Engineer: The target is a toxin from Alphaproteobacteria, or possibly one domain of it.

Target sequence: MPASNLTAYRLTPAAQCDLEDIWLYTAQTWSMAQADRYTDIIEDTFDRLLFMPEMARERPEFDPPVRIHPSSRHLIIYRVEQDQLIILRVLGAGQDWQTILRAADQ

Starting minibinder: DSDLSDAEVSQIYERAYIRARIARRLLESGAADSAVIDRLMRKVIDSLRALRNVELPDDMVEMAREVLREYAEWRRRR

Co-folded model of the target and the binder:
């Protein structure tokens, strides 16, 4: 199994807000315990992407190109820059994520 | 005791940072359940303790200090 040379991952401000919103929504809708478990799953996926960032193909239809990998009911939008995995967004799979990502091209 | 890899430091820091940001938003709201804030801050404090022997960038240290100060002030006013 090929191992990545990446040493760290980092979330953009938008991705941080996405996770905050997910935690708060989940806590309000179900429970704090469920919010912890759900965000842990997403963050565990960040750990896996750090070790194998090529799990998802690069998507040139976006500028700059991004990679998109599912985690539960969300999509992790990310890129690799230098030695870091950059988490750009964590968007609901049912959201209009294509329009959201194209607007960010601006 | 600080045999953490760069990847492990990143994981611990980023997870703590998100929880600190949530706690700060709840503190600013003024209506948050104290149990929610305390739960989040316990995770933040435990993570910072795990990183106590790790040299962190100054902006990370400054953010942690600010959130801890706000939390301590909030506890005193309850």
């Amino acid at each position: 199994m090929p191992a990545s040379n990446l040493t760290a991952y980092r979330l953009t401000p938008a991705a941080q807000c996405d996770l905050e919103d997910i935690w708060l929504y989940t806590a309000q809708t179900w429970s704090m315990a469920q919010a912890d478990r759900y965000t842990d799953i997403i963050e565990d996926t960040f750990d896996r992407l750090l070790f194998m960032p090529e799990m998802a193909r690069e998507r040139p239809e976006f500028d700059p190109p991004v990679r998109i990998h599912p985690s539960s009911r969300h999509l992790i939008i990310y890129r690799v820059e230098q030695d870091q995995l950059i988490i750009l967004r964590v968007l609901g799979a049912g959201q209009d994520w294509q329009t959201i990502l194209r607007a960010a091209d601006q | 005791d600080s045999d953490l890899s760069d990847a492990e430091v990143s994981q611990i820091y980023e997870r703590a940072y998100i929880r600190a940001r949530i706690a700060r938003r709840l503190l600013e709201s003024g209506a948050a359940d104290s149990a929610v804030i305390d739960r989040l801050m316990r995770k933040v404090i435990d993570s910072l303790r795990a990183l106590r022997n790790v040299e962190l960038p100054d902006d990370m240290v400054e953010m942690a200090r600010e959130v801890l100060r706000e939390y301590a002030e909030w506890r005193r006013r309850r």

Analyst: Every structure and binding effect here is predicted by computation, not measured.

Engineer: Does R21→S make this binder stickier to the target?

Analyst: No, it is predicted to be far less sticky. Binder R21 lies against target Q16 and E20 and forms a salt bridge with E20. Serine has neither the reach nor the charge, a plausible cause, though the variant cannot be placed reliably.

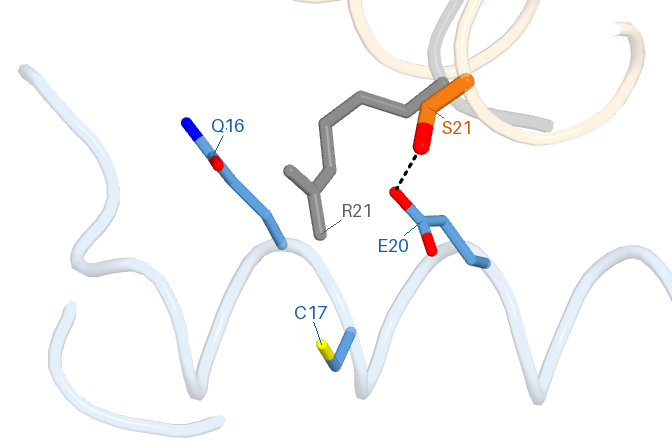
R21→S near target Q16, C17 and E20, with the old side chain gray, the new one orange and target residues blue. The close-ups each come from a single predicted structure, whose polar contacts are dashed; the text follows the consensus of the predictions, so the two can differ.

Engineer: Is the design with V36→W and L40→F predicted to bind more strongly?

Analyst: No, it appears to bind more weakly. Both positions still touch target W23, and position 36 keeps target M32. Elsewhere, some contacts form and others vanish, including binder I18's with target L11. The larger rings may shift the fit, but neither can be blamed alone.

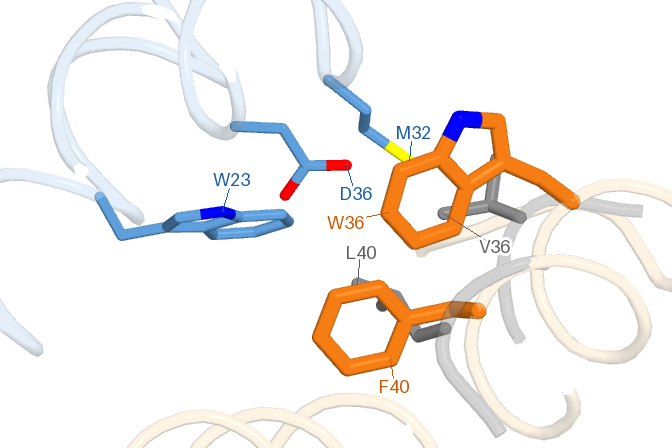
V36→W and L40→F near target W23, M32 and D36, with the old binder overlaid on the new pose.

Engineer: Relative to the incumbent, still the starting design, would D6→Y with R39→G be expected to raise or lower binding?

Analyst: Lower it, most likely. Binder D6 touches target T7, while binder R39 touches target M32 and pairs with D36. Glycine removes that side chain and may loosen the second helix, but an uncertain pose and two mutations leave the cause open.

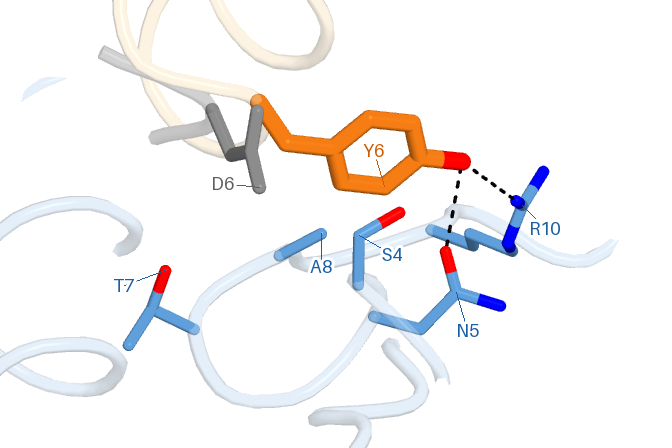
D6→Y near target N5, T7 and A8.

Engineer: Should I expect R25→Y with K43→E to leave binding intact, or change it?

Analyst: Expect a change, much for the worse. Binder R25 forms salt bridges with target E20 and D21, as binder K43 does with target D36. No dependable pose emerges, but removing one positive charge and reversing another probably suits this acidic surface poorly.

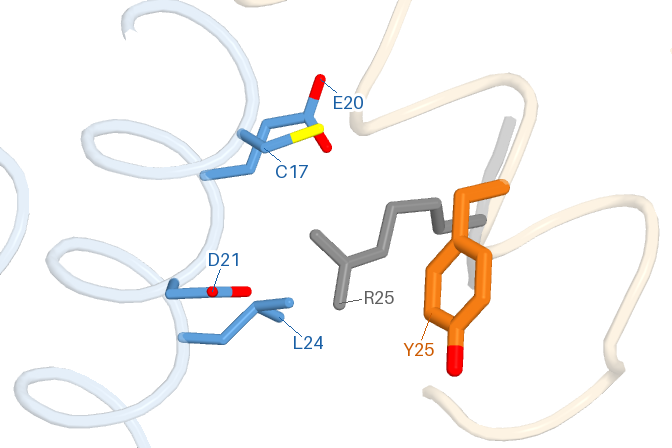
R25→Y overlaid on the earlier pose, near target E20, D21 and L24.

Engineer: Is the S10→L design going to bind worse?

Analyst: Yes, far worse in the prediction. Binder S10 rests on target A8 and hydrogen-bonds to the backbone of Y9. Leucine may crowd that polar strand edge while offering no side-chain hydrogen bond, although its placement is uncertain.

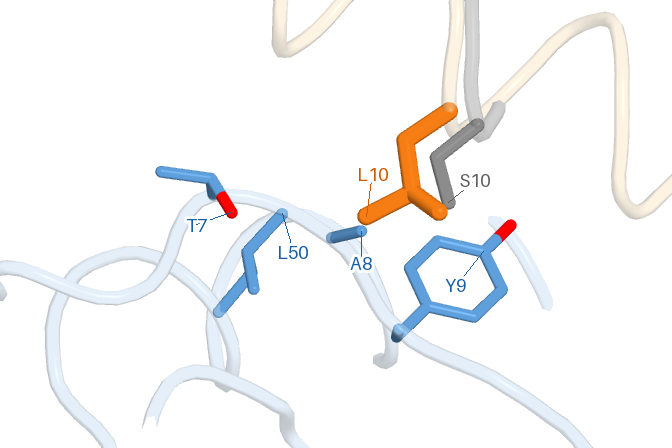
S10→L overlaid on the earlier pose, near target T7, A8 and Y9.

Engineer: Does V36→M make the binder stickier?

Analyst: Yes, it is predicted to be stickier, and this design becomes the incumbent. Methionine keeps valine's contacts with target W23 and M32 and also reaches A27. A longer, flexible side chain seems to fill this hydrophobic patch without the bulk of tryptophan.

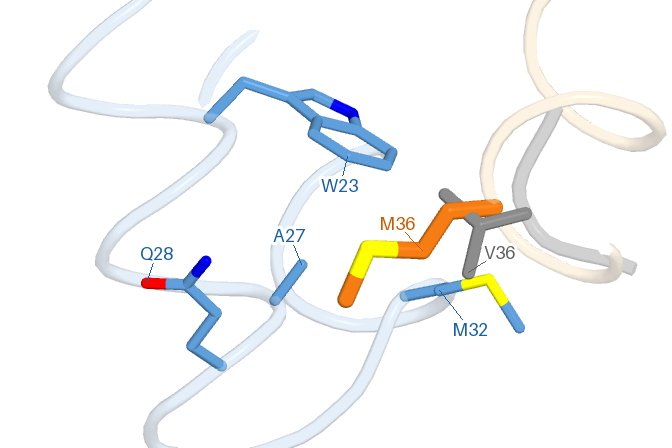
V36→M near target W23, A27, Q28 and M32.

Engineer: Is the R15→Q design predicted to bind more strongly?

Analyst: No, it appears to bind far more weakly. Glutamine still touches and hydrogen-bonds to target E43, but arginine's salt bridges to D44 and D47 disappear. Binder M36 also loses target A27. This acidic cluster seems to need more than a neutral hydrogen-bond donor.

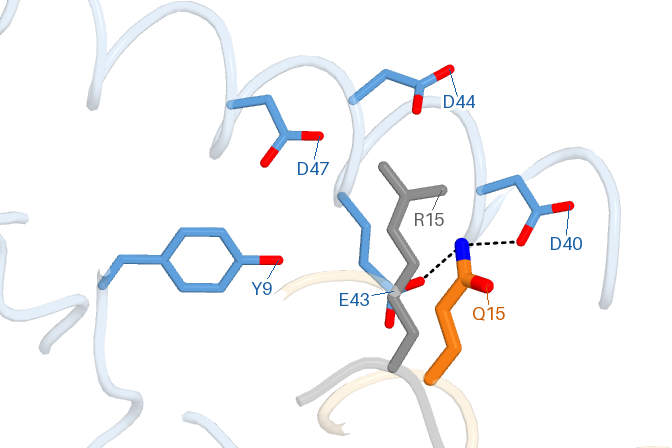
R15→Q near target E43, D44 and D47.

Engineer: Relative to the incumbent, would S10→D be expected to raise or lower binding?

Analyst: Lower it sharply, most likely. Aspartate only grazes target T7 and A8 and loses serine's bond to the Y9 backbone. A negative charge may be costly beside this strand.

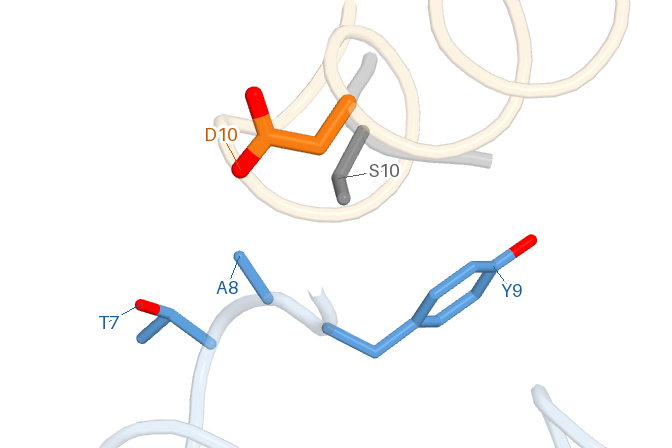
S10→D near target T7, A8 and Y9.

Engineer: Should I expect R39→Y to leave binding intact, or change it?

Analyst: Expect a change for the better, so Y39 joins M36 in the incumbent. Tyrosine keeps contact with target M32 and D36, trades the D36 salt bridge for a hydrogen bond, and adds W23. That aromatic packing may explain the gain, even though binder A7 and S10 lose their bonds to the target backbone.

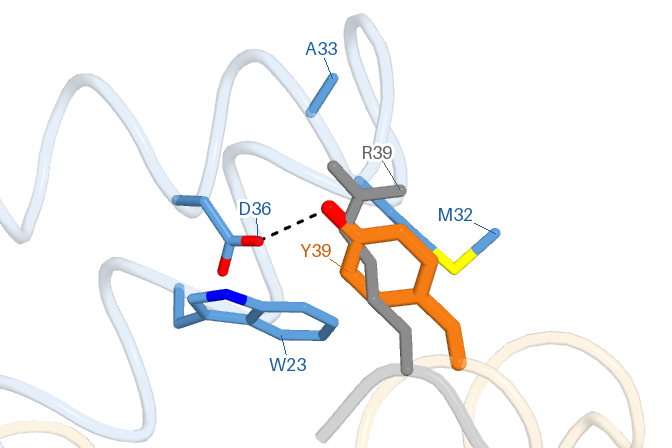
R39→Y near target W23, M32 and D36.

Engineer: Is the design with R15→N and A35→L going to bind worse?

Analyst: Yes, it is predicted to be far worse. Binder R15 now bridges to target D40, E43 and D44, whereas asparagine only hydrogen-bonds to E43. Binder position 35 hardly reaches target M32 either way. The lost charge is the likelier cause, though it is not isolated here.

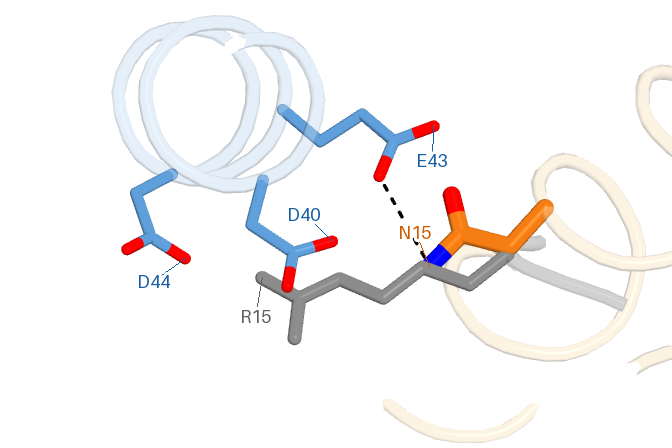
R15→N near target D40, E43 and D44.

Engineer: Do S10→N and R19→Y make the binder stickier?

Analyst: Yes, stickier as modelled, and both carry forward. Binder N10 restores contact with target A8 and the bond to Y9's backbone. Binder Y19 gives up salt bridges to target D36 and D40, but rests on W23 and hydrogen-bonds to D36. The neutral amide at the strand, the ring beside tryptophan, or both could be responsible.

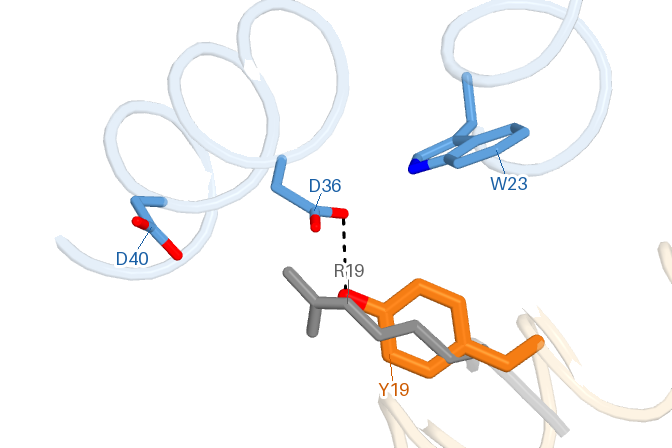
R19→Y near target W23, D36 and D40.

Engineer: Is the D6→K design predicted to bind more strongly?

Analyst: No, it appears comparable, so the incumbent stays. Either side chain merely brushes target T7, which probably explains why reversing the charge matters so little.

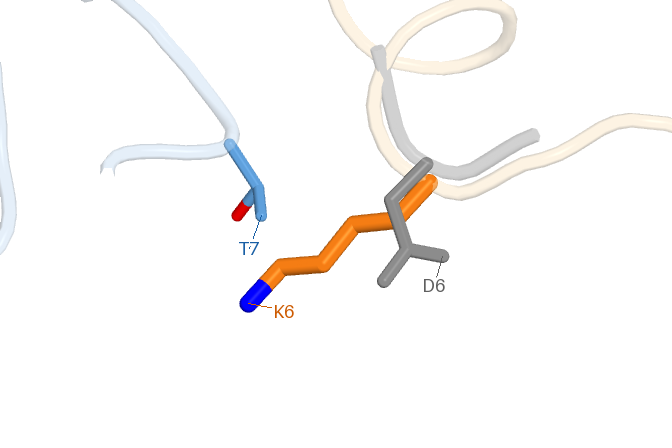
D6→K near target T7.

Engineer: Would R15→Q with L40→A be expected to raise or lower binding?

Analyst: Lower it greatly, most likely. Glutamine replaces salt bridges to target D36, D40 and E43 with a hydrogen bond to E43, and alanine loses leucine's contact with target W23. The earlier R15→Q result suggests that mutation could suffice, leaving alanine's share unknown.

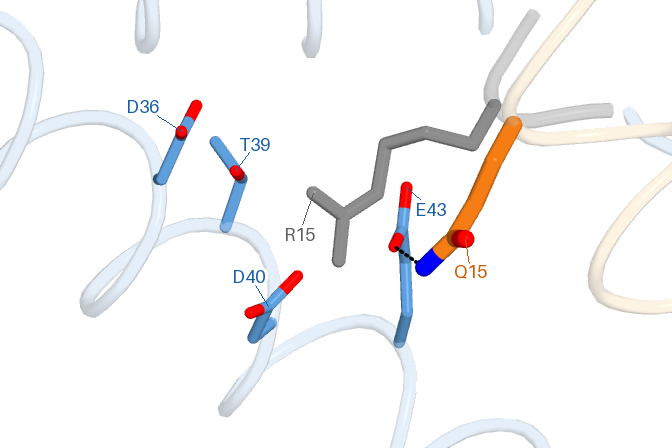
R15→Q near target D36, T39, D40 and E43.

Engineer: Should I expect R15→K with R21→Y to leave binding intact, or change it?

Analyst: Expect a large change for the worse. No trustworthy pose is available. Tyrosine cannot reproduce binder R21's salt bridge to target E20, and lysine, though positive, may not span target D36, D40 and E43 as arginine does. This pair cannot tell us whether lysine alone is tolerated.

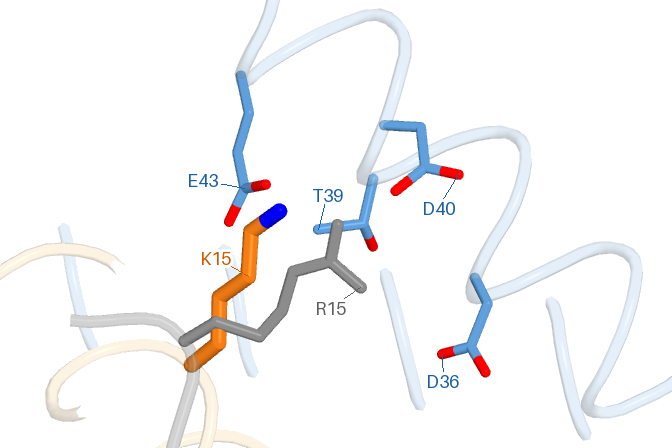
R15→K overlaid on the earlier pose, near target D36, D40 and E43.

Engineer: Is the design with Q11→R and I22→A going to bind worse?

Analyst: No, it is predicted to bind better, and both mutations enter the incumbent. Binder Q11 touches target E43 and hydrogen-bonds to D47, while arginine forms salt bridges with E43, D44 and D47. At binder position 22, alanine keeps target L24 but loses E20 and W23, and binder R25 settles against target E20 and L24. The added charge pairing plausibly helps, but the two effects are not separated.

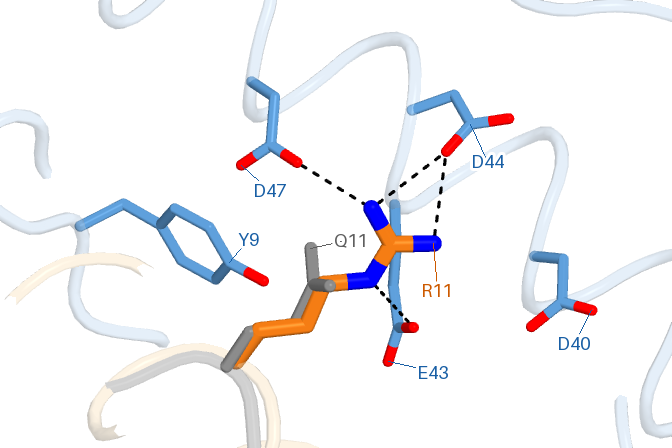
Q11→R near target E43, D44 and D47.

Engineer: Do N10→D and L40→K make the binder stickier?

Analyst: No, far less sticky by prediction, with no reliable pose. Aspartate puts a negative charge where binder N10 bonds to the backbone of target Y9, echoing S10→D. Lysine puts a charge where leucine meets the hydrophobic ring of target W23. Either could be costly.

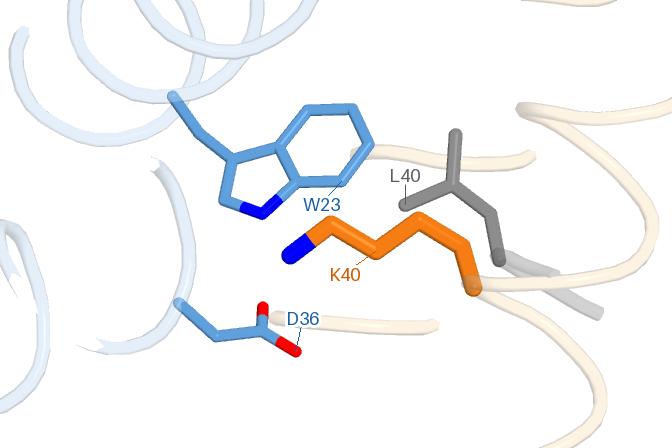
L40→K near target W23 and D36.

Engineer: Is the design with R11→L and R15→Y predicted to bind more strongly?

Analyst: No, it appears to bind much more weakly. Leucine still touches target E43, and tyrosine lies against target L19, T39 and E43. However, the arginines' salt bridges across target D36, D40, E43, D44 and D47 are gone. Packing seems a poor substitute along this acidic helix.

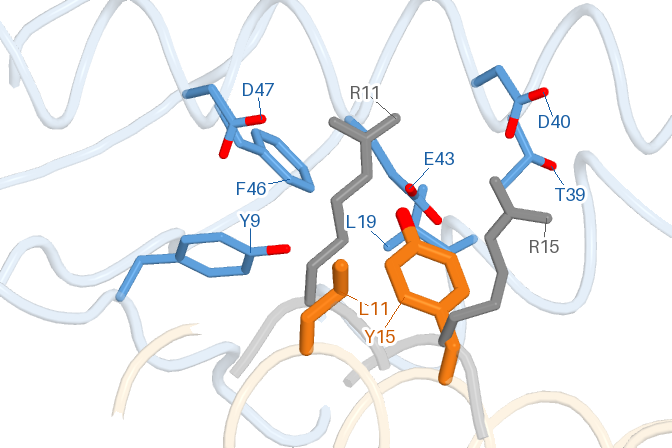
R11→L and R15→Y near target L19, T39, E43 and D47.

Engineer: Relative to the incumbent, would Y13→H with E14→R be expected to raise or lower binding?

Analyst: Lower it, most likely. Binder position 13 has no stable target contact either way. Binder E14 lies along target Y9, R10 and L11 and bonds to L11's backbone, whereas arginine touches and bonds only to Y9. Binder N10 also loses its strand contacts. A looser hold on the strand is plausible, though histidine could contribute indirectly.

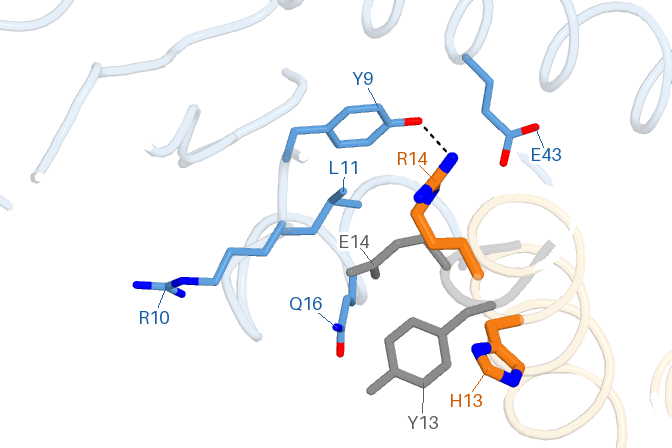
Y13→H and E14→R, with target Y9, R10 and L11.

Engineer: Should I expect R11→E with R21→Q to leave binding intact, or change it?

Analyst: Expect it to become much worse. Glutamate forfeits the salt bridges to target E43, D44 and D47 and sits near D47, where like charges probably repel. Glutamine still touches target E20 but cannot form a salt bridge. Both losses may contribute.

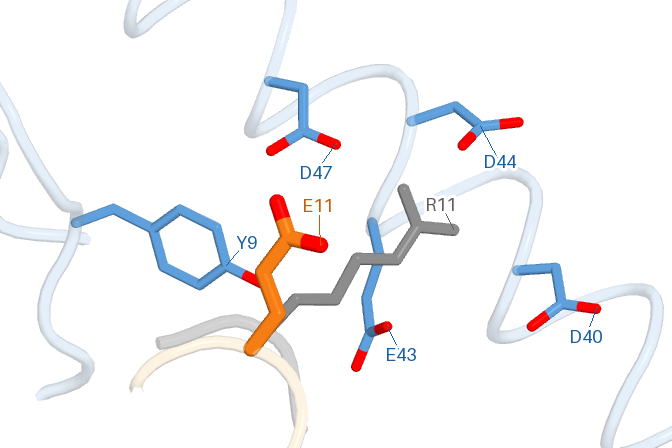
R11→E near target Y9, E43, D44 and D47.

Engineer: Which design is best overall?

Analyst: The incumbent carrying S10→N, Q11→R, R19→Y, I22→A, V36→M and R39→Y. It is predicted to bind far better than the start, with a confidently modelled interface.

Its sequence is: DSDLSDAEVNRIYERAYIYARAARRLLESGAADSAMIDYLMRKVIDSLRALRNVELPDDMVEMAREVLREYAEWRRRR

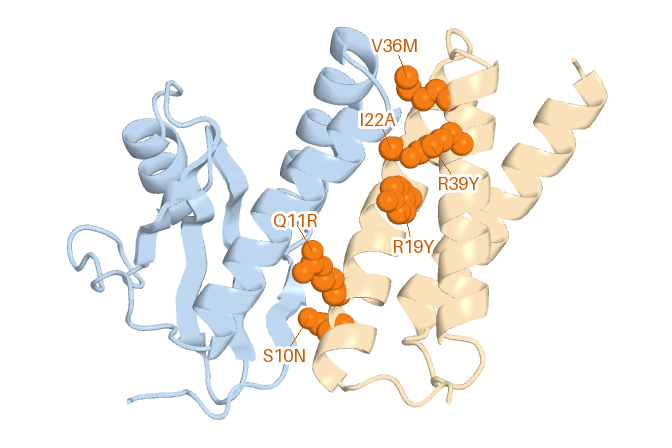
The final complex, with the target pale blue, the binder pale orange and side chains that differ from the start as orange spheres.

Engineer: What does this target want from a binder?

Analyst: The predictions favor long, positive side chains facing its acidic helices. Binder R11 and R15 cover target D36, D40, E43, D44 and D47, binder R21 and R25 cover target E20 and D21, and binder K43 pairs with target D36. The evidence is clearest for R15 and R21, each mutated alone.

Around target W23 and M32, they favor flexible methionine at binder position 36 and tyrosine at 39, with L40 retained. Binder Y39 and Y19 both hydrogen-bond to target D36, so not every arginine facing an acid needs to stay. Binder I18 packs against target L19, and binder A22 and L26 against target L24. Along the target strand from A8 to L11, they favor a small, neutral hydrogen-bonding residue at binder position 10, with E14 retained.

They disfavor removing or reversing the key positive charges, and leucine or aspartate at binder position 10. Large rings at both 36 and 40 also fare worse, as do designs with alanine or lysine at 40, though that evidence comes only from paired mutations.